Side-chain replacements in a minibinder directed at a Knr4/Smi1-like domain-containing protein

The target, a Knr4/Smi1-like domain-containing protein, is represented by this sequence: MVLCRTGSLQGAANSFHKHMDKPCKGGIQMHALPNRLEEVLKEDIYKREDKGQVNEVINRLGVEVSNTFREFYYRFAGPFWEVHVPYELLDIIDEENNIEYYTIIARKEHGFPNKYLVLTEMTANAVLVLDSVTDKVYSVNFEGGDELLLNGELKESWPTFYMFLKEYFKC

The starting design is a minibinder of 83 residues: MNKVEKHEEKLKVLKKKLEEIKDEDQFLDAEELFINDMLLRLERAIESDKISEEEREKLKSLYDELIEYNDYLRKKFIEEKNQ

The site on the target combines Ile45 and Tyr46, both helical, with a loop carrying Trp81, Val83 and Pro86, amid acidic residues such as Glu82, Glu88, Asp94 and Glu96. The binder presents its first two helices to this surface. All structures and outcomes here are computed, and none has been measured in a laboratory. Each variant is made from the running best, initially the starting design, and compared with it.

With p.Glu20Asp and p.Arg41Glu, predicted binding is essentially unchanged. In the first helix, the shorter Asp20 no longer sits near the like charge of target Glu82, but only grazes target Val83. In the second, Glu41 gives up the arginine's salt bridge to target Glu96. The effects may cancel, or both may be small, and neither replacement is kept.

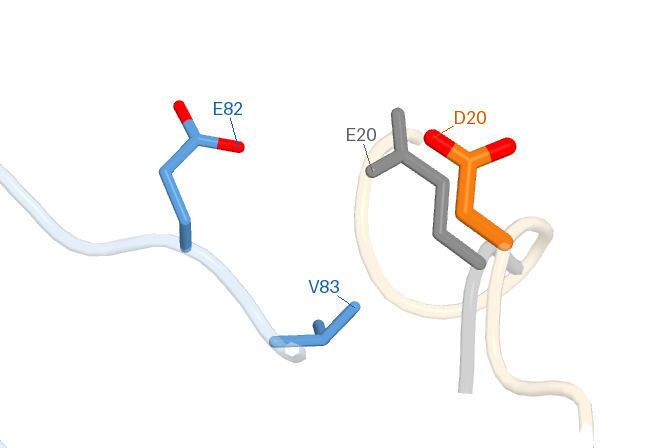
The replacement p.Glu20Asp beside target Glu82 and Val83, with the old side chain gray, the new one orange and target residues blue. Here and below, any dashes link polar atoms that lie close in one sampled model; the discussion ignores those that don't recur across predictions.

The pair p.Leu14Arg and p.Leu18Ile is predicted to be harmless, but brings no gain and is set aside. Both first-helix positions still lie against target Trp81, and Arg14 adds a salt bridge to target Glu88. Binder Lys17 gains a hydrogen bond to target Tyr46, while binder Asp37 approaches target Glu88 and Glu121, a repulsion that may offset these additions.

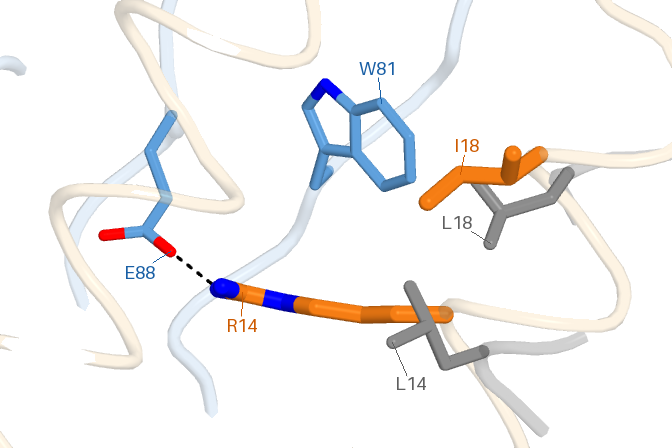
The replacements p.Leu14Arg and p.Leu18Ile with target Trp81 and Glu88.

The modelled interface deteriorates with p.Val13Ile and p.Gln26Leu. In the running best, Val13 of the first helix rests against target Glu43, Ile45 and Tyr46, and Gln26 of the second meets target Val83. The variant cannot be placed reliably, so crowding by the larger isoleucine remains a conjecture.

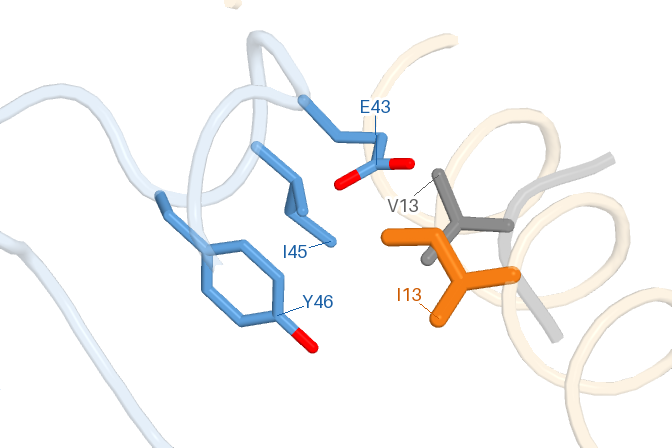
The replacement p.Val13Ile among target Glu43, Ile45 and Tyr46.

Combining p.Lys17Glu with p.Phe34Ile weakens predicted binding and leaves the binder's position uncertain. Both original side chains lean on target Trp81, with Lys17 also pairing with target Glu82 and Phe34 touching target Glu88. Reversing a charge beside an acid and removing an aromatic ring are each plausible causes.

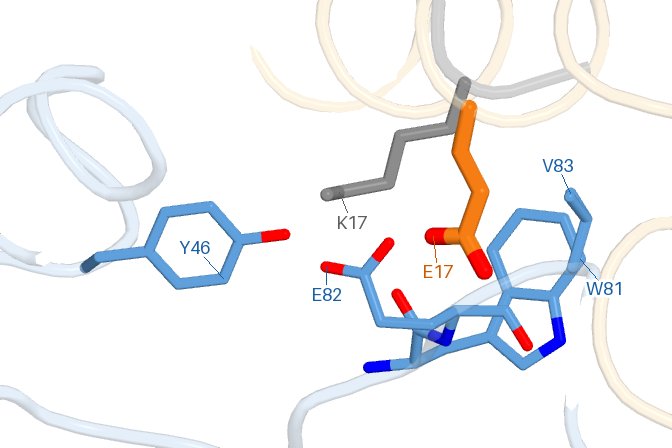
The replacement p.Lys17Glu, laid onto the earlier pose, with target Tyr46, Trp81, Glu82 and Val83.

Predicted affinity holds level with p.Lys10Arg and p.Glu20Leu, and neither is retained. Whereas Lys10 in the first helix only brushes target Ile45, Arg10 reaches target Pro79 and Trp81. Leu20 sheds the repulsion from target Glu82 but also the contact with target Val83. Elsewhere, binder Arg41 gains a salt bridge to target Asp94 and binder Asp37 nears target Glu88, so gains and losses may balance.

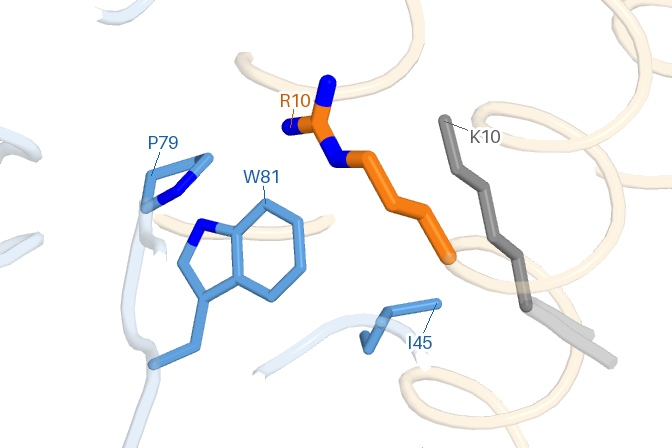
The replacement p.Lys10Arg with target Ile45, Pro79 and Trp81.

A variant carrying p.Val13Lys and p.Leu14Val is expected to bind about as well as the running best, which stays in place. The binder shifts: position 13 leaves target Glu43, Ile45 and Tyr46 for Trp81, which position 14 still touches. Binder Lys17 loses target Trp81 and Glu82. Perhaps in compensation, binder Lys6 meets target Ile45 and hydrogen-bonds to the target backbone at Ala77 and Gly78.

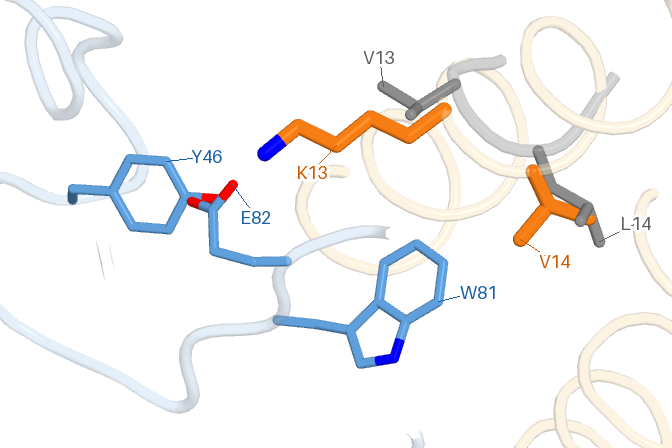
The replacements p.Val13Lys and p.Leu14Val near target Tyr46, Trp81 and Glu82, with the old binder laid onto the new pose.

With p.Lys17His and p.Ile21Tyr, predicted affinity falls. Histidine is shorter than lysine and mostly uncharged, so it probably cannot maintain the salt bridge to target Glu82. Tyrosine adds bulk where Ile21, in a binder loop, meets target Val83. No dependable pose emerges to distinguish these explanations.

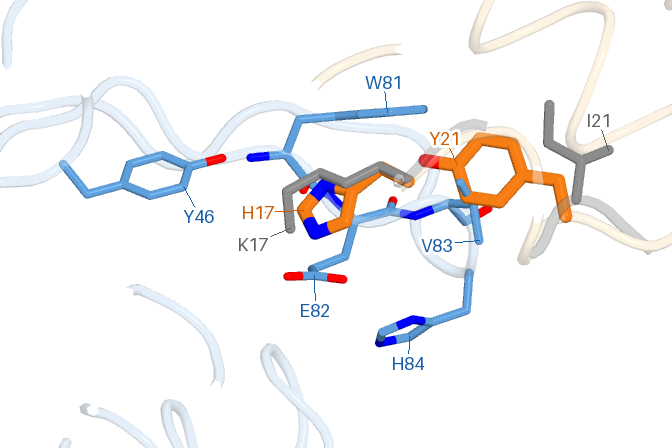
The replacements p.Lys17His and p.Ile21Tyr, laid onto the earlier pose, with target Trp81, Glu82, Val83 and His84.

Together, p.Glu9Asn and p.Arg41Tyr are predicted to be harmful. Beforehand, binder Glu9 lies against target Ile45 and binder Arg41 pairs with target Glu96; afterwards, the arrangement is too uncertain to read. Since the Glu41 variant loses the same salt bridge without a net penalty, that loss alone is an incomplete explanation.

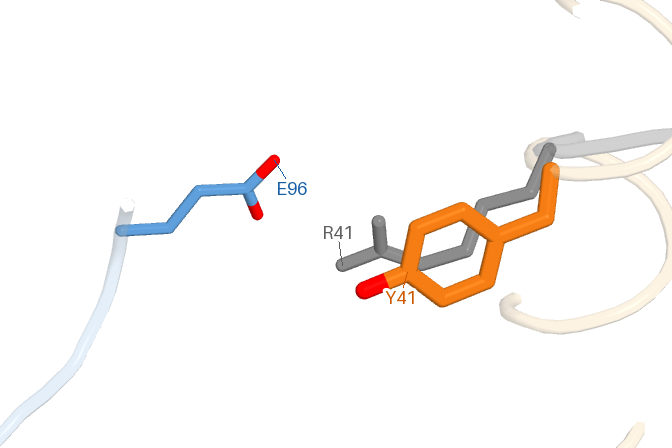
The replacement p.Arg41Tyr, laid onto the earlier pose, opposite target Glu96.

The variant with p.Lys16Trp and p.Leu33Phe is expected to be a weaker binder. It removes a positive charge near target Lys42 and enlarges the second-helix side chain resting on target Pro86. Either ring may be too bulky, although the lack of a trustworthy pose leaves this open.

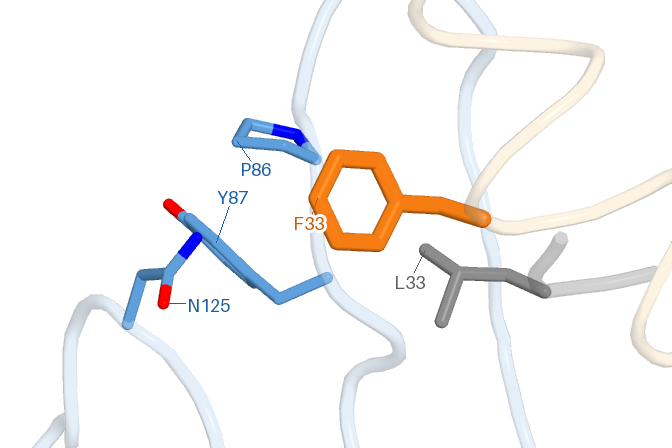
The replacement p.Leu33Phe with target Pro86, Tyr87 and Asn125.

With p.Glu9Gln and p.Lys10Arg, the modelled interface improves, and this variant becomes the running best. Position 9 loosens its contact with target Ile45, merely skimming it and Asp44, while Arg10 settles against that isoleucine. Binder Arg41 and Arg44 gain salt bridges to target Asp94 and Glu96 respectively, although binder Asp37 nears target Glu88. Because Arg10 gives no net gain alongside Leu20, removing the negative charge at position 9 may matter, alone or in combination.

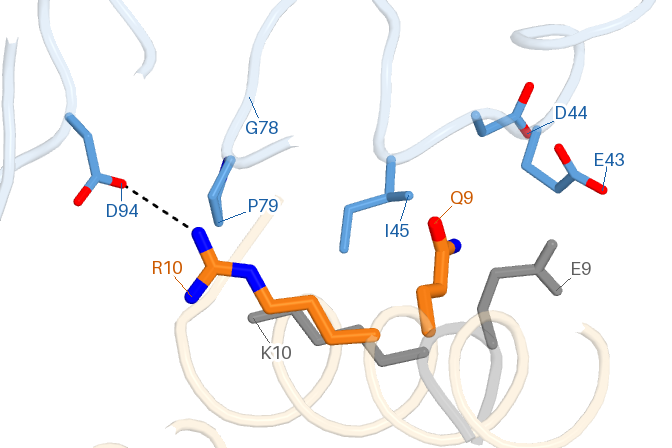
The replacements p.Glu9Gln and p.Lys10Arg with target Asp44, Ile45, Pro79 and Asp94.

Predicted binding is weaker after p.Gln9Leu and p.Asp37Tyr. Leu9 makes fuller contact with target Ile45, and Tyr37 escapes the repulsion of target Glu88 and Glu121 without finding a stable partner. Binder Arg10 also reaches target Trp81. These apparently benign changes explain little, though the loss of the salt bridge between binder Arg41 and target Asp94 may contribute.

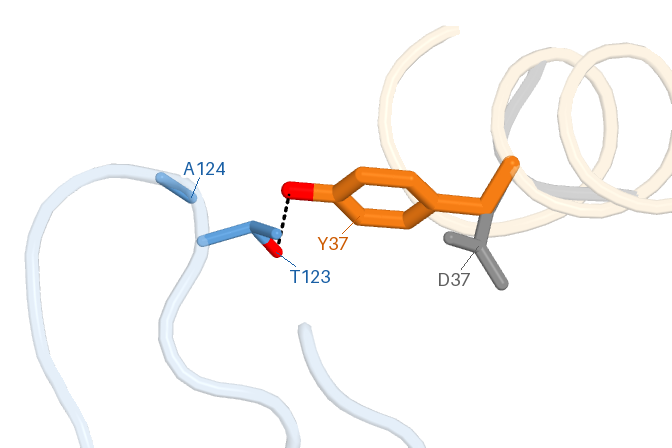
The replacement p.Asp37Tyr near target Thr123 and Ala124, with the old binder laid onto the new pose.

Introducing p.Leu33Val and p.Lys50Asp makes predicted affinity rise sharply, and both are carried forward. Position 33 moves from target Pro86 to Tyr87, binder Phe34 gains target Val83 and Tyr87, and binder Arg10 gains target Trp81. A smaller residue may let the second helix seat more closely, consistent with the setback in the Phe33 variant. Binder loop position 50 has no lasting target contact before or after, but its contribution cannot be excluded.

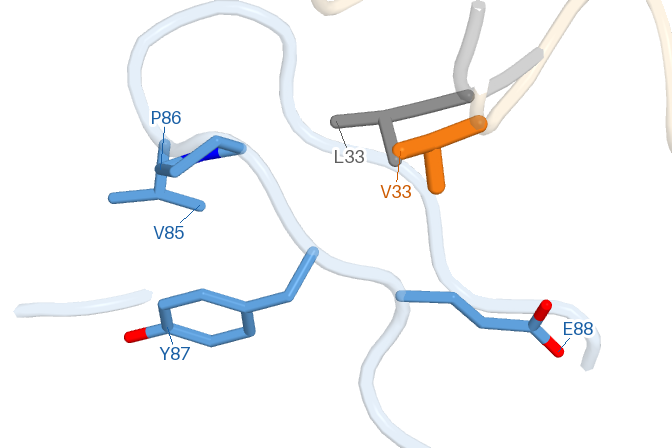
The replacement p.Leu33Val beside target Val85, Pro86, Tyr87 and Glu88.

The second-helix pair p.Asp37Gly and p.Glu43Arg is predicted to be helpful and joins the running best. Gly37 gives up contact with target Trp81 but removes a carboxylate beside target Glu88. Binder position 43 stays clear of the target, though both replacements make the binder less negative, which may suit this acidic site. Binder Arg10 gains a salt bridge to target Asp94, and binder Val13 and Phe34 reach target Trp81 and Pro86 respectively. Meanwhile, binder Met38 leaves target Trp81, and binder Arg44 loses its salt bridge to target Glu96.

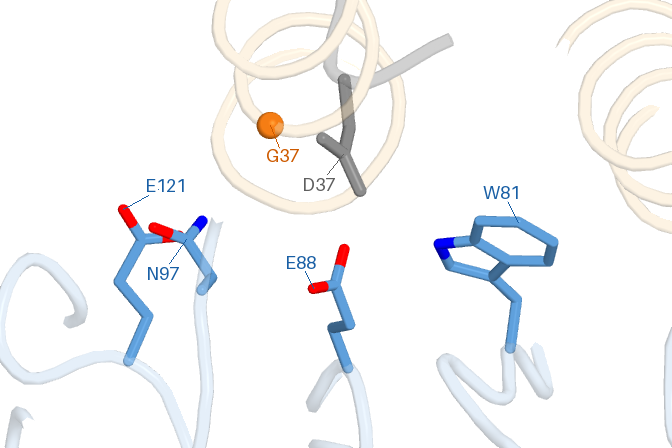
The replacement p.Asp37Gly with target Trp81, Glu88, Asn97 and Glu121.

With p.Arg10Ser and p.Leu14Arg, the modelled interface deteriorates severely. In the running best, Arg10 lies along target Ile45, Pro79 and Trp81, hydrogen-bonds to the backbone of target Gly78 and pairs with target Asp94 and Glu96. Serine retains only the isoleucine contact. Position 14 exchanges target Trp81 for a salt bridge to target Glu88. Arg14 is tolerated in an earlier variant, so losing Arg10 seems the likelier cause, although the backgrounds differ.

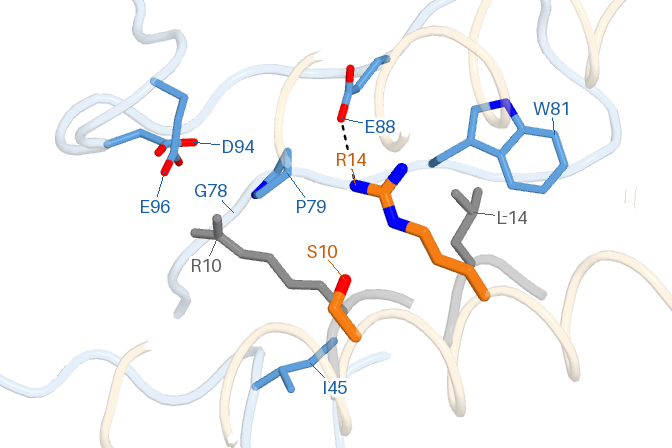
The replacements p.Arg10Ser and p.Leu14Arg with target Ile45, Pro79, Trp81, Glu88, Asp94 and Glu96.

The variant bearing p.Arg41Phe and p.Arg44His is expected to be a much weaker binder. Arg41 touches target Pro79 and Glu96 and forms salt bridges with target Glu88 and Asp94, whereas phenylalanine keeps only the Glu96 contact. Arg44 hydrogen-bonds to target Asn97 and the Glu96 backbone, whereas histidine scarcely reaches that glutamate. The rings probably lack the reach and charge that this acidic loop favors.

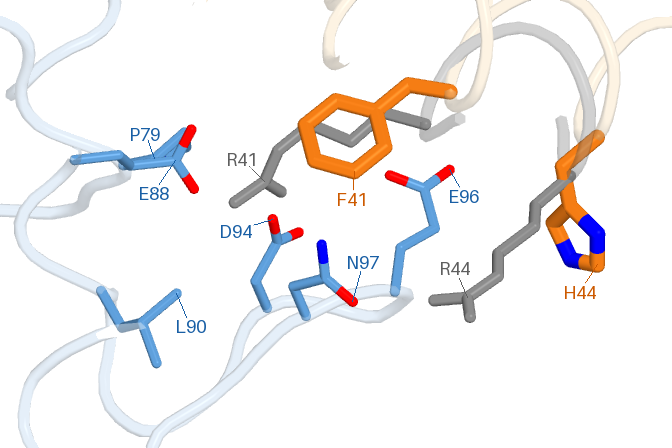
The replacements p.Arg41Phe and p.Arg44His with target Pro79, Glu88, Asp94, Glu96 and Asn97.

After p.Met1Tyr and p.Phe34His, predicted affinity falls steeply. The binder's first residue loses target Ile45. His34 retains target Trp81, Tyr87 and Glu88 and adds a hydrogen bond to the backbone of target Val85, but loses target Glu82, Val83 and Pro86. The smaller, polar ring may fill this loop less well, though its effect is not separated from that of Tyr1.

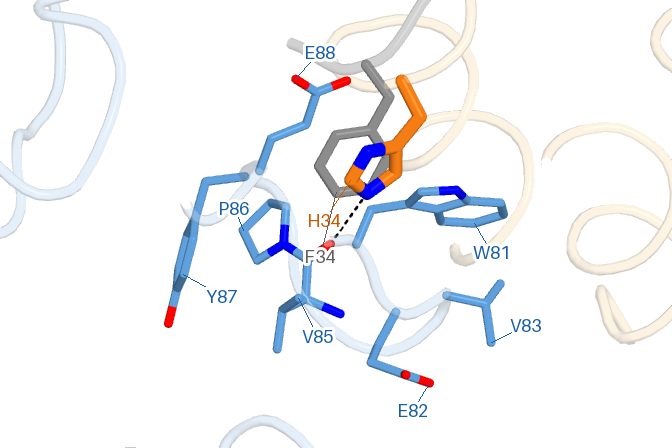
The replacement p.Phe34His among target Trp81, Val83, Val85, Pro86 and Tyr87.

The best design overall carries p.Glu9Gln, p.Lys10Arg, p.Leu33Val, p.Asp37Gly, p.Glu43Arg and p.Lys50Asp. Its interface is modelled with confidence, and its predicted binding is far stronger than that of the starting design.

Its sequence is: MNKVEKHEQRLKVLKKKLEEIKDEDQFLDAEEVFINGMLLRLRRAIESDDISEEEREKLKSLYDELIEYNDYLRKKFIEEKNQ

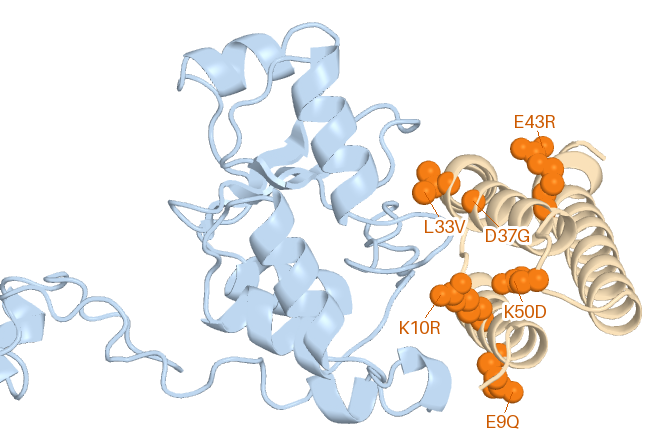
The whole final complex, with the target pale blue, the binder pale orange and side chains that differ from the start as orange spheres.

The predictions favor a binder that surrounds target Trp81 with hydrocarbon and offers long, positive side chains to the neighboring acids. On the binder's first helix, Arg10 does both, supported by Val13, Leu14 and Lys17. On its second, the preferred arrangement is a large nonpolar ring at position 34, a compact valine at 33, and arginines at 41 and 44 facing target Glu88, Asp94, Glu96 and Asn97. Binder positions 14, 18 and 20 appear more tolerant, at least in the starting design.

The predictions also favor neutral glutamine and glycine over acids at binder positions 9 and 37, although neutrality alone is insufficient, as the Asn9 and Leu9/Tyr37 variants show. They argue against shortening Arg10, replacing Lys17 or Phe34, and placing aromatic rings at positions 33, 37 or 41. Because every replacement is tested with a partner, these preferences for individual positions remain inferences.